Designing a minibinder for polynucleotide kinase

Target, polynucleotide kinase: MKKHKTIFCDIDGTIFKYRKFETYKTTDPEVTDMARERLIDWRNRGHMIILTTARPEDYRAHTIKELASNGIPYDRLIMGIERGPRYLINDMDPGKPGIRAFAFNLNRDEGMSKVIIKEED

Starting binder: GLELYGQRIFKTKEEAEEFVKKVAGDDFPIKFTTDVDELLDKDPDIAIAYKSKKAGYYFVMIYR

Predicted structure:
Amino acid sequence: MKKHKTIFCDIDGTIFKYRKFETYKTTDPEVTDMARERLIDWRNRGHMIILTTARPEDYRAHTIKELASNGIPYDRLIMGIERGPRYLINDMDPGKPGIRAFAFNLNRDEGMSKVIIKEED
Amino acid sequence: GLELYGQRIFKTKEEAEEFVKKVAGDDFPIKFTTDVDELLDKDPDIAIAYKSKKAGYYFVMIYR
Repeated sequence: MKKHKTIFCDIDGTIFKYRKFETYKTTDPEVTDMARERLIDWRNRGHMIILTTARPEDYRAHTIKELASNGIPYDRLIMGIERGPRYLINDMDPGKPGIRAFAFNLNRDEGMSKVIIKEED
Repeated sequence: GLELYGQRIFKTKEEAEEFVKKVAGDDFPIKFTTDVDELLDKDPDIAIAYKSKKAGYYFVMIYR
């Protein structure tokens, strides 16, 4: 069986088109191109999806409703992270070379059609 | 508190039912709803299968 992976994925600007924070409760989100399809495919392959967002923790209920209403799958929802760059730091196996930390930087709202997660890695 | 025990989305009601049986047991109760607010009511005794009209998928949550 191929090794499952953990995918950390941003919400606003990545899965949902960007909106100003003060409008979240009065507007409906719009899913970006291929975002739902990618996430569903990754879940069907057995990967774990951890959504990360700068939305404050007291927006959790509202955020869950948006995700559910738009058919966005996930395993964990981590809220209240900082708005600045996100770093993923991981060791490498000293006996077997291999990349264990990958990062994708998308243009805002462009969607996820070019995000490819290789099964062999 | 209760922890999220299982969560998945499915195209069909039958797929949602099979997931609940696999995770929580053949006779574990399932509540089908179109009211998204019911996903927020954590209940260890029943699975909630919410059908989103906008997305057309069943969003299933199970707590323990």

All structures and binding outcomes here are computed predictions, not measurements.

1. Q: True or false: the binder loop mutation A55V is predicted to improve on the starting design. A: True. The starting binder has no reliable modelled position on the target, whereas the mutant settles with V55 against target N70. The two extra methyl groups probably give the loop a surface to rest on. A55V is carried forward.

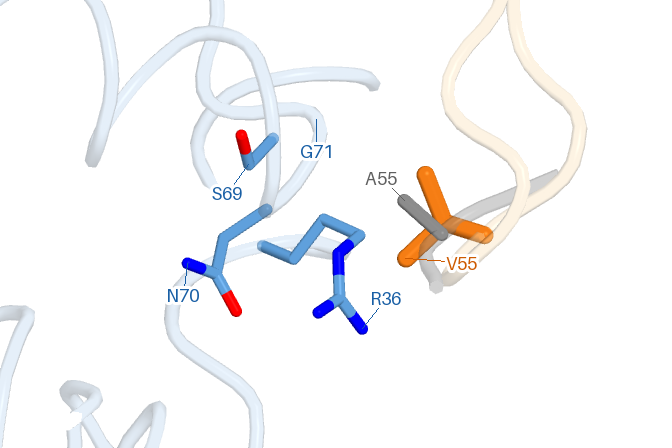
A55V near target R36, S69, N70 and G71, with the old side chain gray, the new one orange and target residues blue. These views use one predicted model apiece and draw its polar contacts as dashes; the text goes by what most predictions agree on, which may be fewer bonds.

2. Q: Is I9E, in the binder's first strand, predicted to bind better or worse than the best design so far? A: Worse. I9 lies against target G71 and P73, and with glutamate the model cannot place the binder with confidence. A charged group is probably a poor match for this largely nonpolar patch. I9 stays.

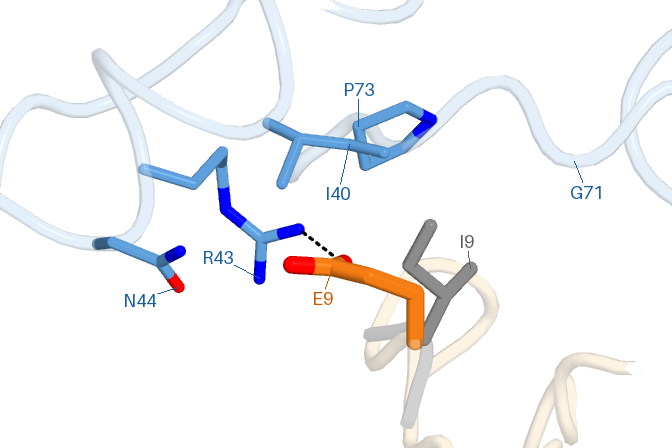
I9E near target I40, R43, G71 and P73.

3. Q: Is the target expected to be bound less tightly after Y50H, in the binder's third strand? A: Yes, less tightly. Y50 rests on target A68, while the histidine version has no dependable placement. The smaller, more polar ring may cover the alanine's methyl group less well. The mutation is dropped.

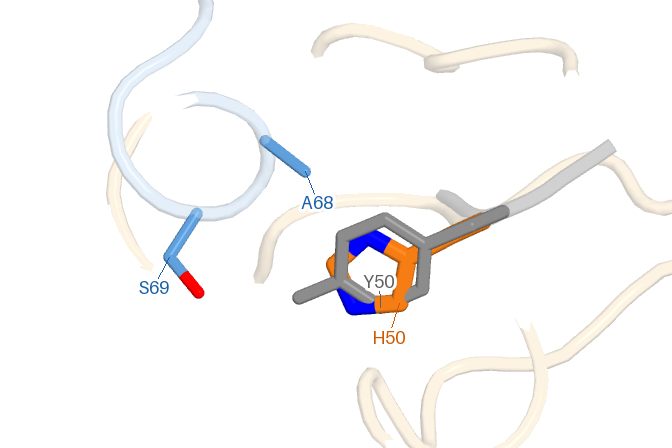
Y50H beside target A68 and S69.

4. Q: True or false: I9F and Y50I together are predicted to outperform the best design so far. A: False, they fall far short. Binder I9 meets target G71 and P73, and binder Y50 meets target A68, but the double mutant's position is uncertain. Both replacements are hydrophobic, so shape may be the problem, though neither can be blamed individually. Both are discarded.

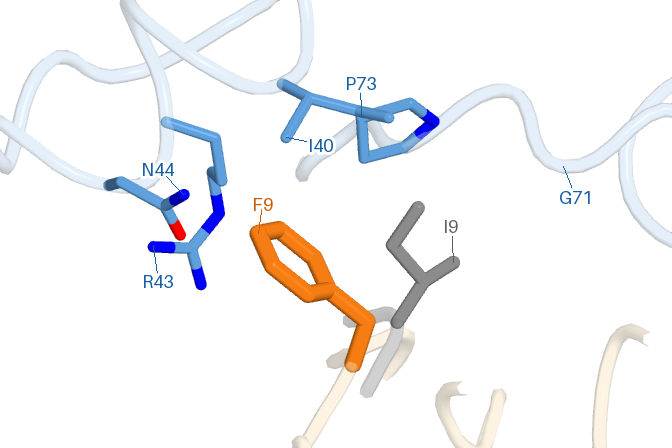
I9F near target I40, R43, G71 and P73.

5. Q: Does S52D, in the binder's third strand, make predicted binding better or worse? A: Far worse. S52 touches target S69 and hydrogen-bonds to its backbone; with aspartate, no convincing complex emerges. Aspartate is larger, charged and normally unable to donate a hydrogen bond, so it probably cannot stand in for the small hydroxyl. S52 stays.

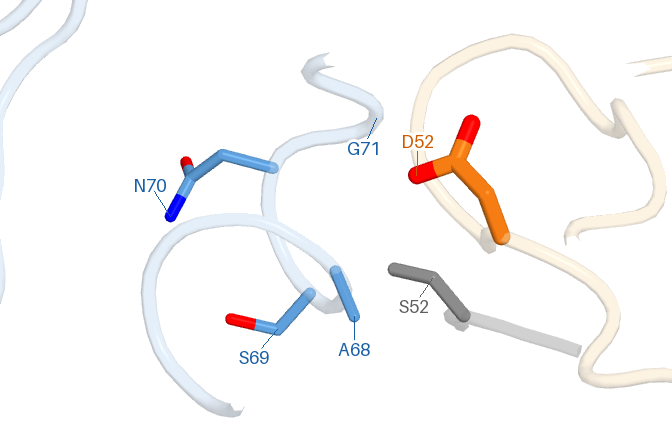
S52D near target A68, S69, N70 and G71.

6. Q: Is the target expected to be bound less tightly after I9V and, in the binder's second helix, D37Q? A: No, more tightly. V9 keeps isoleucine's contacts with target G71 and P73 and adds target I40. Q37 hydrogen-bonds to target K65, replacing aspartate's salt bridge, and binder K54 gains a salt bridge with target D28. The shorter valine may let the binder seat better, but this design alone cannot divide the credit. Both mutations are carried forward.

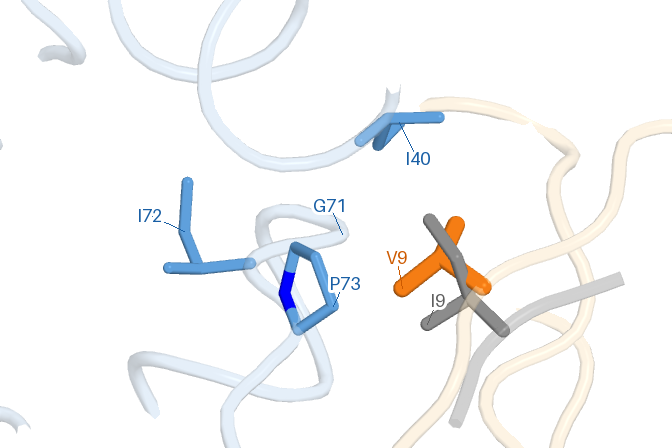
I9V beside target I40, G71, I72 and P73.

7. Q: True or false: V9Y is predicted to bind better than the best design so far. A: False, it does far worse. Tyrosine still meets target G71 and P73 but loses target I40. Binder V55 gains contact with target R36, yet binder Y50 loses its hydrogen bond to target S69, and binder K54 loses both its salt bridge to target D28 and its hydrogen bond to the backbone of target P29. The bulky ring seems to shift the whole binder. V9 stays.

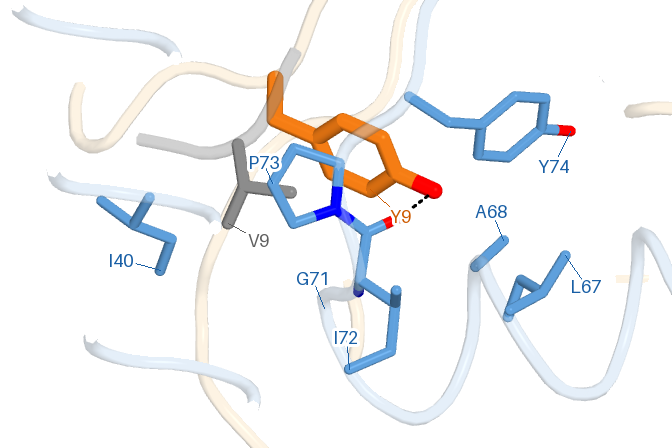
V9Y near target I40, G71, I72 and P73.

8. Q: Is L40M, in the binder's second helix, predicted to bind better or worse? A: Neither; about the same. Leucine and methionine both lie against target A61, I64 and K65. Either nonpolar side chain appears able to cover this stretch of target helix. L40 is retained.

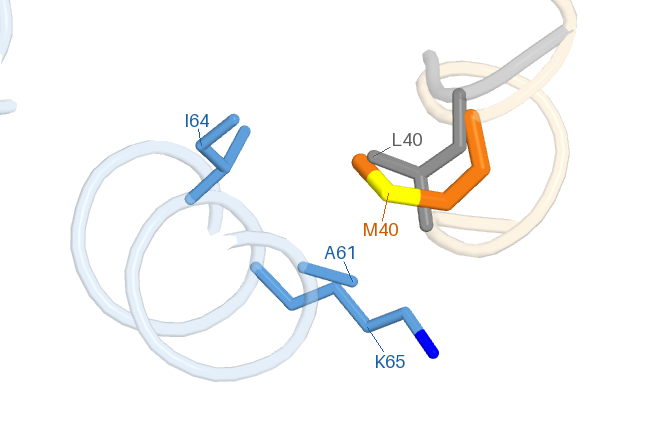
L40M beside target A61, I64 and K65.

9. Q: Is the target expected to be bound less tightly after the binder loop mutation Q7I together with V9A? A: Yes, much less tightly. Binder Q7 touches target Y74 and hydrogen-bonds to its backbone, while binder V9 covers target I40, G71 and P73. The double mutant has no reliable placement. Alanine may be too small, or isoleucine may disturb the loop, and the effects cannot be separated. Neither is kept.

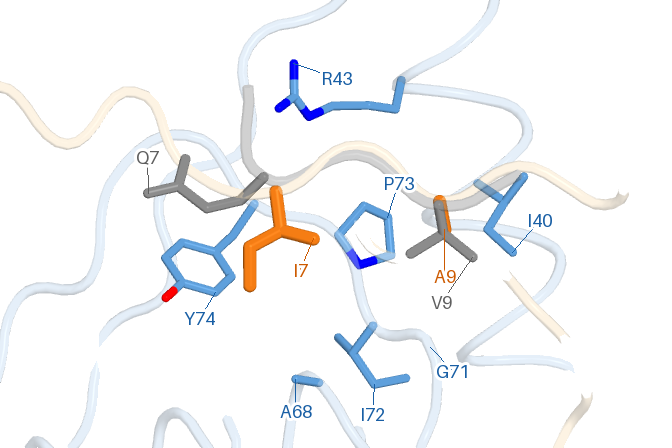
Q7I and V9A near target I40, G71, P73 and Y74.

10. Q: True or false: V9I, which restores the binder's original residue, is predicted to outperform the best design so far. A: False, it underperforms by a wide margin. Isoleucine touches target G71, I72 and P73 but not target I40. Binder Y50 gains contact with target S69, but binder K54 loses its salt bridge to target D28 and binder Y57 leaves target R36. With Q37 unchanged, this isolates valine's advantage in this background: even one extra carbon appears to disturb the fit. V9 stays.

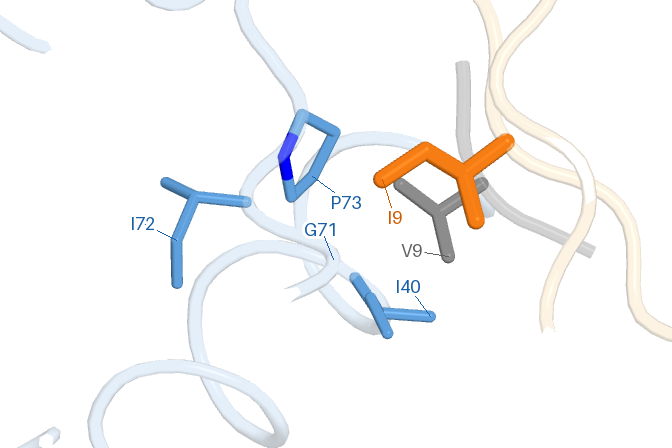
V9I beside target I40, G71, I72 and P73.

11. Q: Do V9N and, in the binder's fourth strand, Y57H together make predicted binding better or worse? A: Far worse. Binder V9 and Y57 both touch target I40, with Y57 also against target R36, and the mutant cannot be placed with confidence. Two more polar side chains plausibly remove the nonpolar cover around target I40, though their separate roles are unknown. Both are dropped.

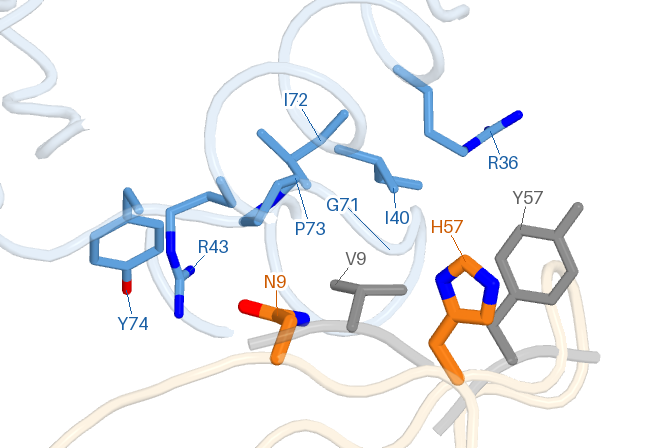
V9N and Y57H near target R36, I40, G71 and P73.

12. Q: Is the target expected to be bound less tightly after F59T, in the binder's fourth strand? A: No, much more tightly. F59 lies against target A68 and Y74. Threonine gives up the Y74 contact but keeps A68 and adds a hydrogen bond to its backbone. Binder Q7 loses a hydrogen bond to the backbone of target Y74 but reaches target A68, and binder Y50 gains contact with target S69. A small hydroxyl-bearing residue probably lets the sheet approach the target helix more closely. F59T is carried forward.

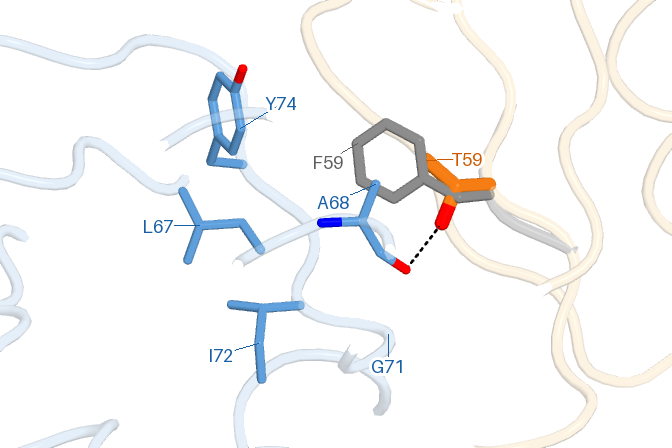
F59T near target L67, A68, G71 and Y74.

13. Q: True or false: T59Y is predicted to bind better than the best design so far. A: False, it does far worse. Tyrosine touches target A68 without the backbone hydrogen bond, and the contacts of binder Q7 with target A68 and binder Y50 with target S69 disappear. Like phenylalanine, it is probably too bulky, and its hydroxyl sits too far out to replace threonine's. T59 stays.

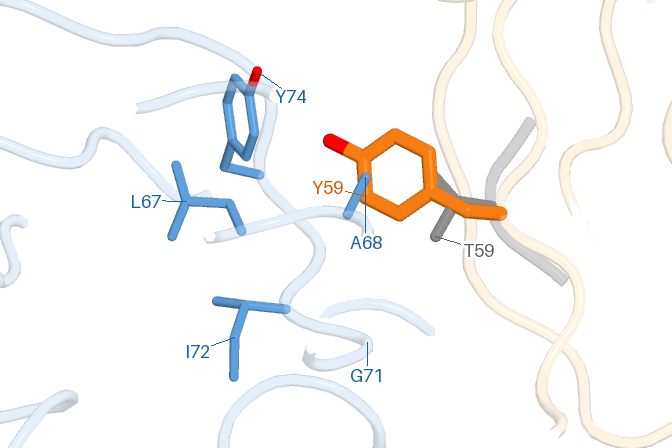
T59Y near target L67, A68, G71 and Y74.

14. Q: Is binder Y50F predicted to bind better or worse than the best design so far? A: Neither; about the same. Phenylalanine keeps the contacts with target A68 and S69 but lacks tyrosine's hydrogen bond to S69, suggesting that this bond contributes little. Y50 is retained.

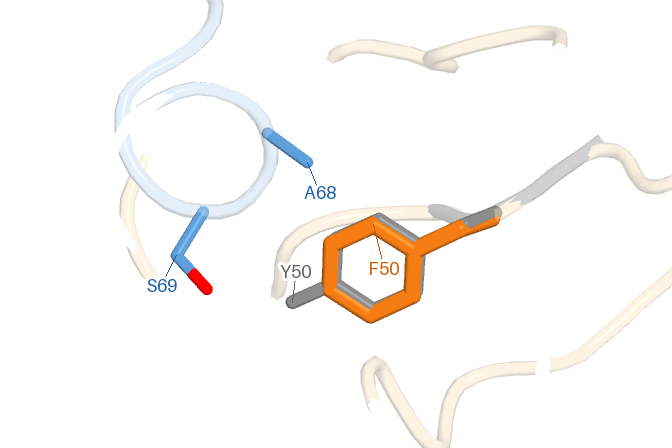
Y50F beside target A68 and S69.

15. Q: Is the target expected to be bound less tightly after binder Y50M? A: No, about equally tightly. Methionine keeps target A68 but neither touches nor hydrogen-bonds to target S69. Nonpolar cover of A68 seems sufficient here, even without a ring, which may also explain the earlier setback with polar histidine. Y50 stays.

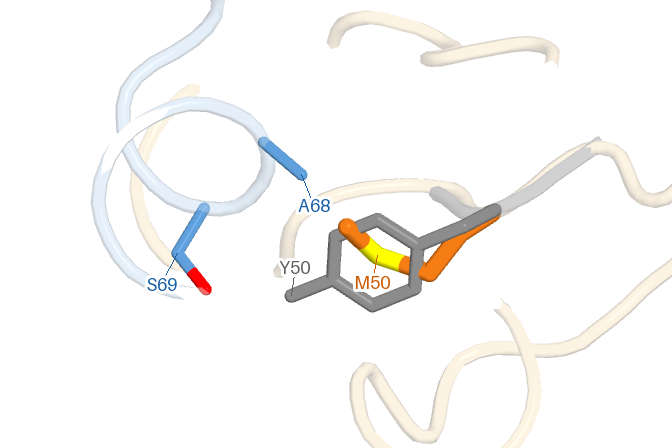
Y50M beside target A68 and S69.

16. Q: True or false: M61A, in the binder's fourth strand, is predicted to outperform the best design so far. A: False, the two roughly tie. M61 only grazes target I64, and alanine makes no lasting target contact. Binder Q7 trades its contact with target A68 for a hydrogen bond to target Y74. Position 61 appears peripheral, and M61 is retained.

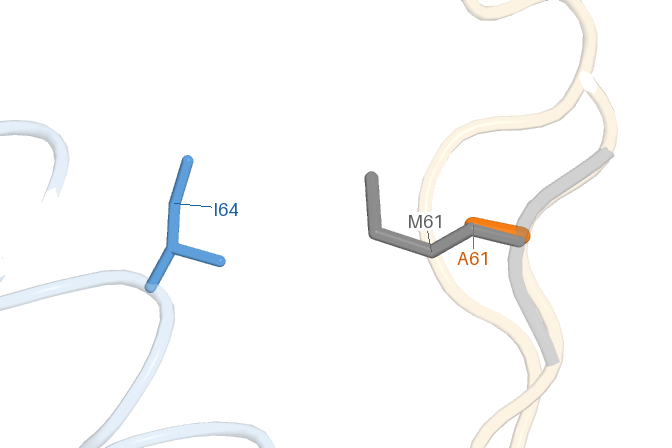
M61A near target I64.

The best overall is design 12, which carries I9V, D37Q, A55V and F59T. It has a confidently modelled interface and is predicted to bind far better than the starting design.

Final binder: GLELYGQRVFKTKEEAEEFVKKVAGDDFPIKFTTDVQELLDKDPDIAIAYKSKKVGYYTVMIYR

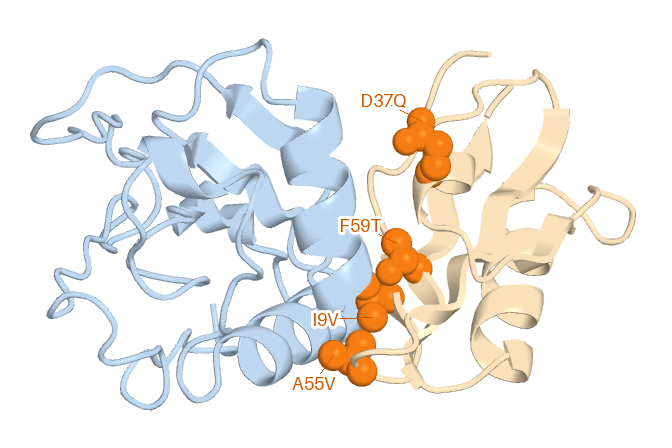
The final complex, with the target pale blue, the binder pale orange and side chains that differ from the start shown as orange spheres.

The predictions favor a close fit against the target helix around A68 and the loop that follows it. Binder position 9 does best with compact, nonpolar valine against target I40 and G71 to P73. Positions 52 and 59 favor small hydroxyl side chains, serine and threonine, that hydrogen-bond to the backbone of target S69 and A68. Valine is preferred to alanine at binder position 55, beside target R36 and N70. There is more freedom at binder position 50, where tyrosine, phenylalanine or methionine can cover target A68, and at position 40, where leucine or methionine serves.

Other modelled contacts come from binder residues never mutated alone: Q7 with target A68 and Y74, R8 with target D75 (despite the like charge of target R43 nearby), V36 and Q37 with target K65, K54 with target D28, P29 and N70, and Y57 with target R36 and I40. The predictions argue against extra bulk or negative charge at binder position 9, histidine at 50, aspartate at 52 and aromatic rings at 59.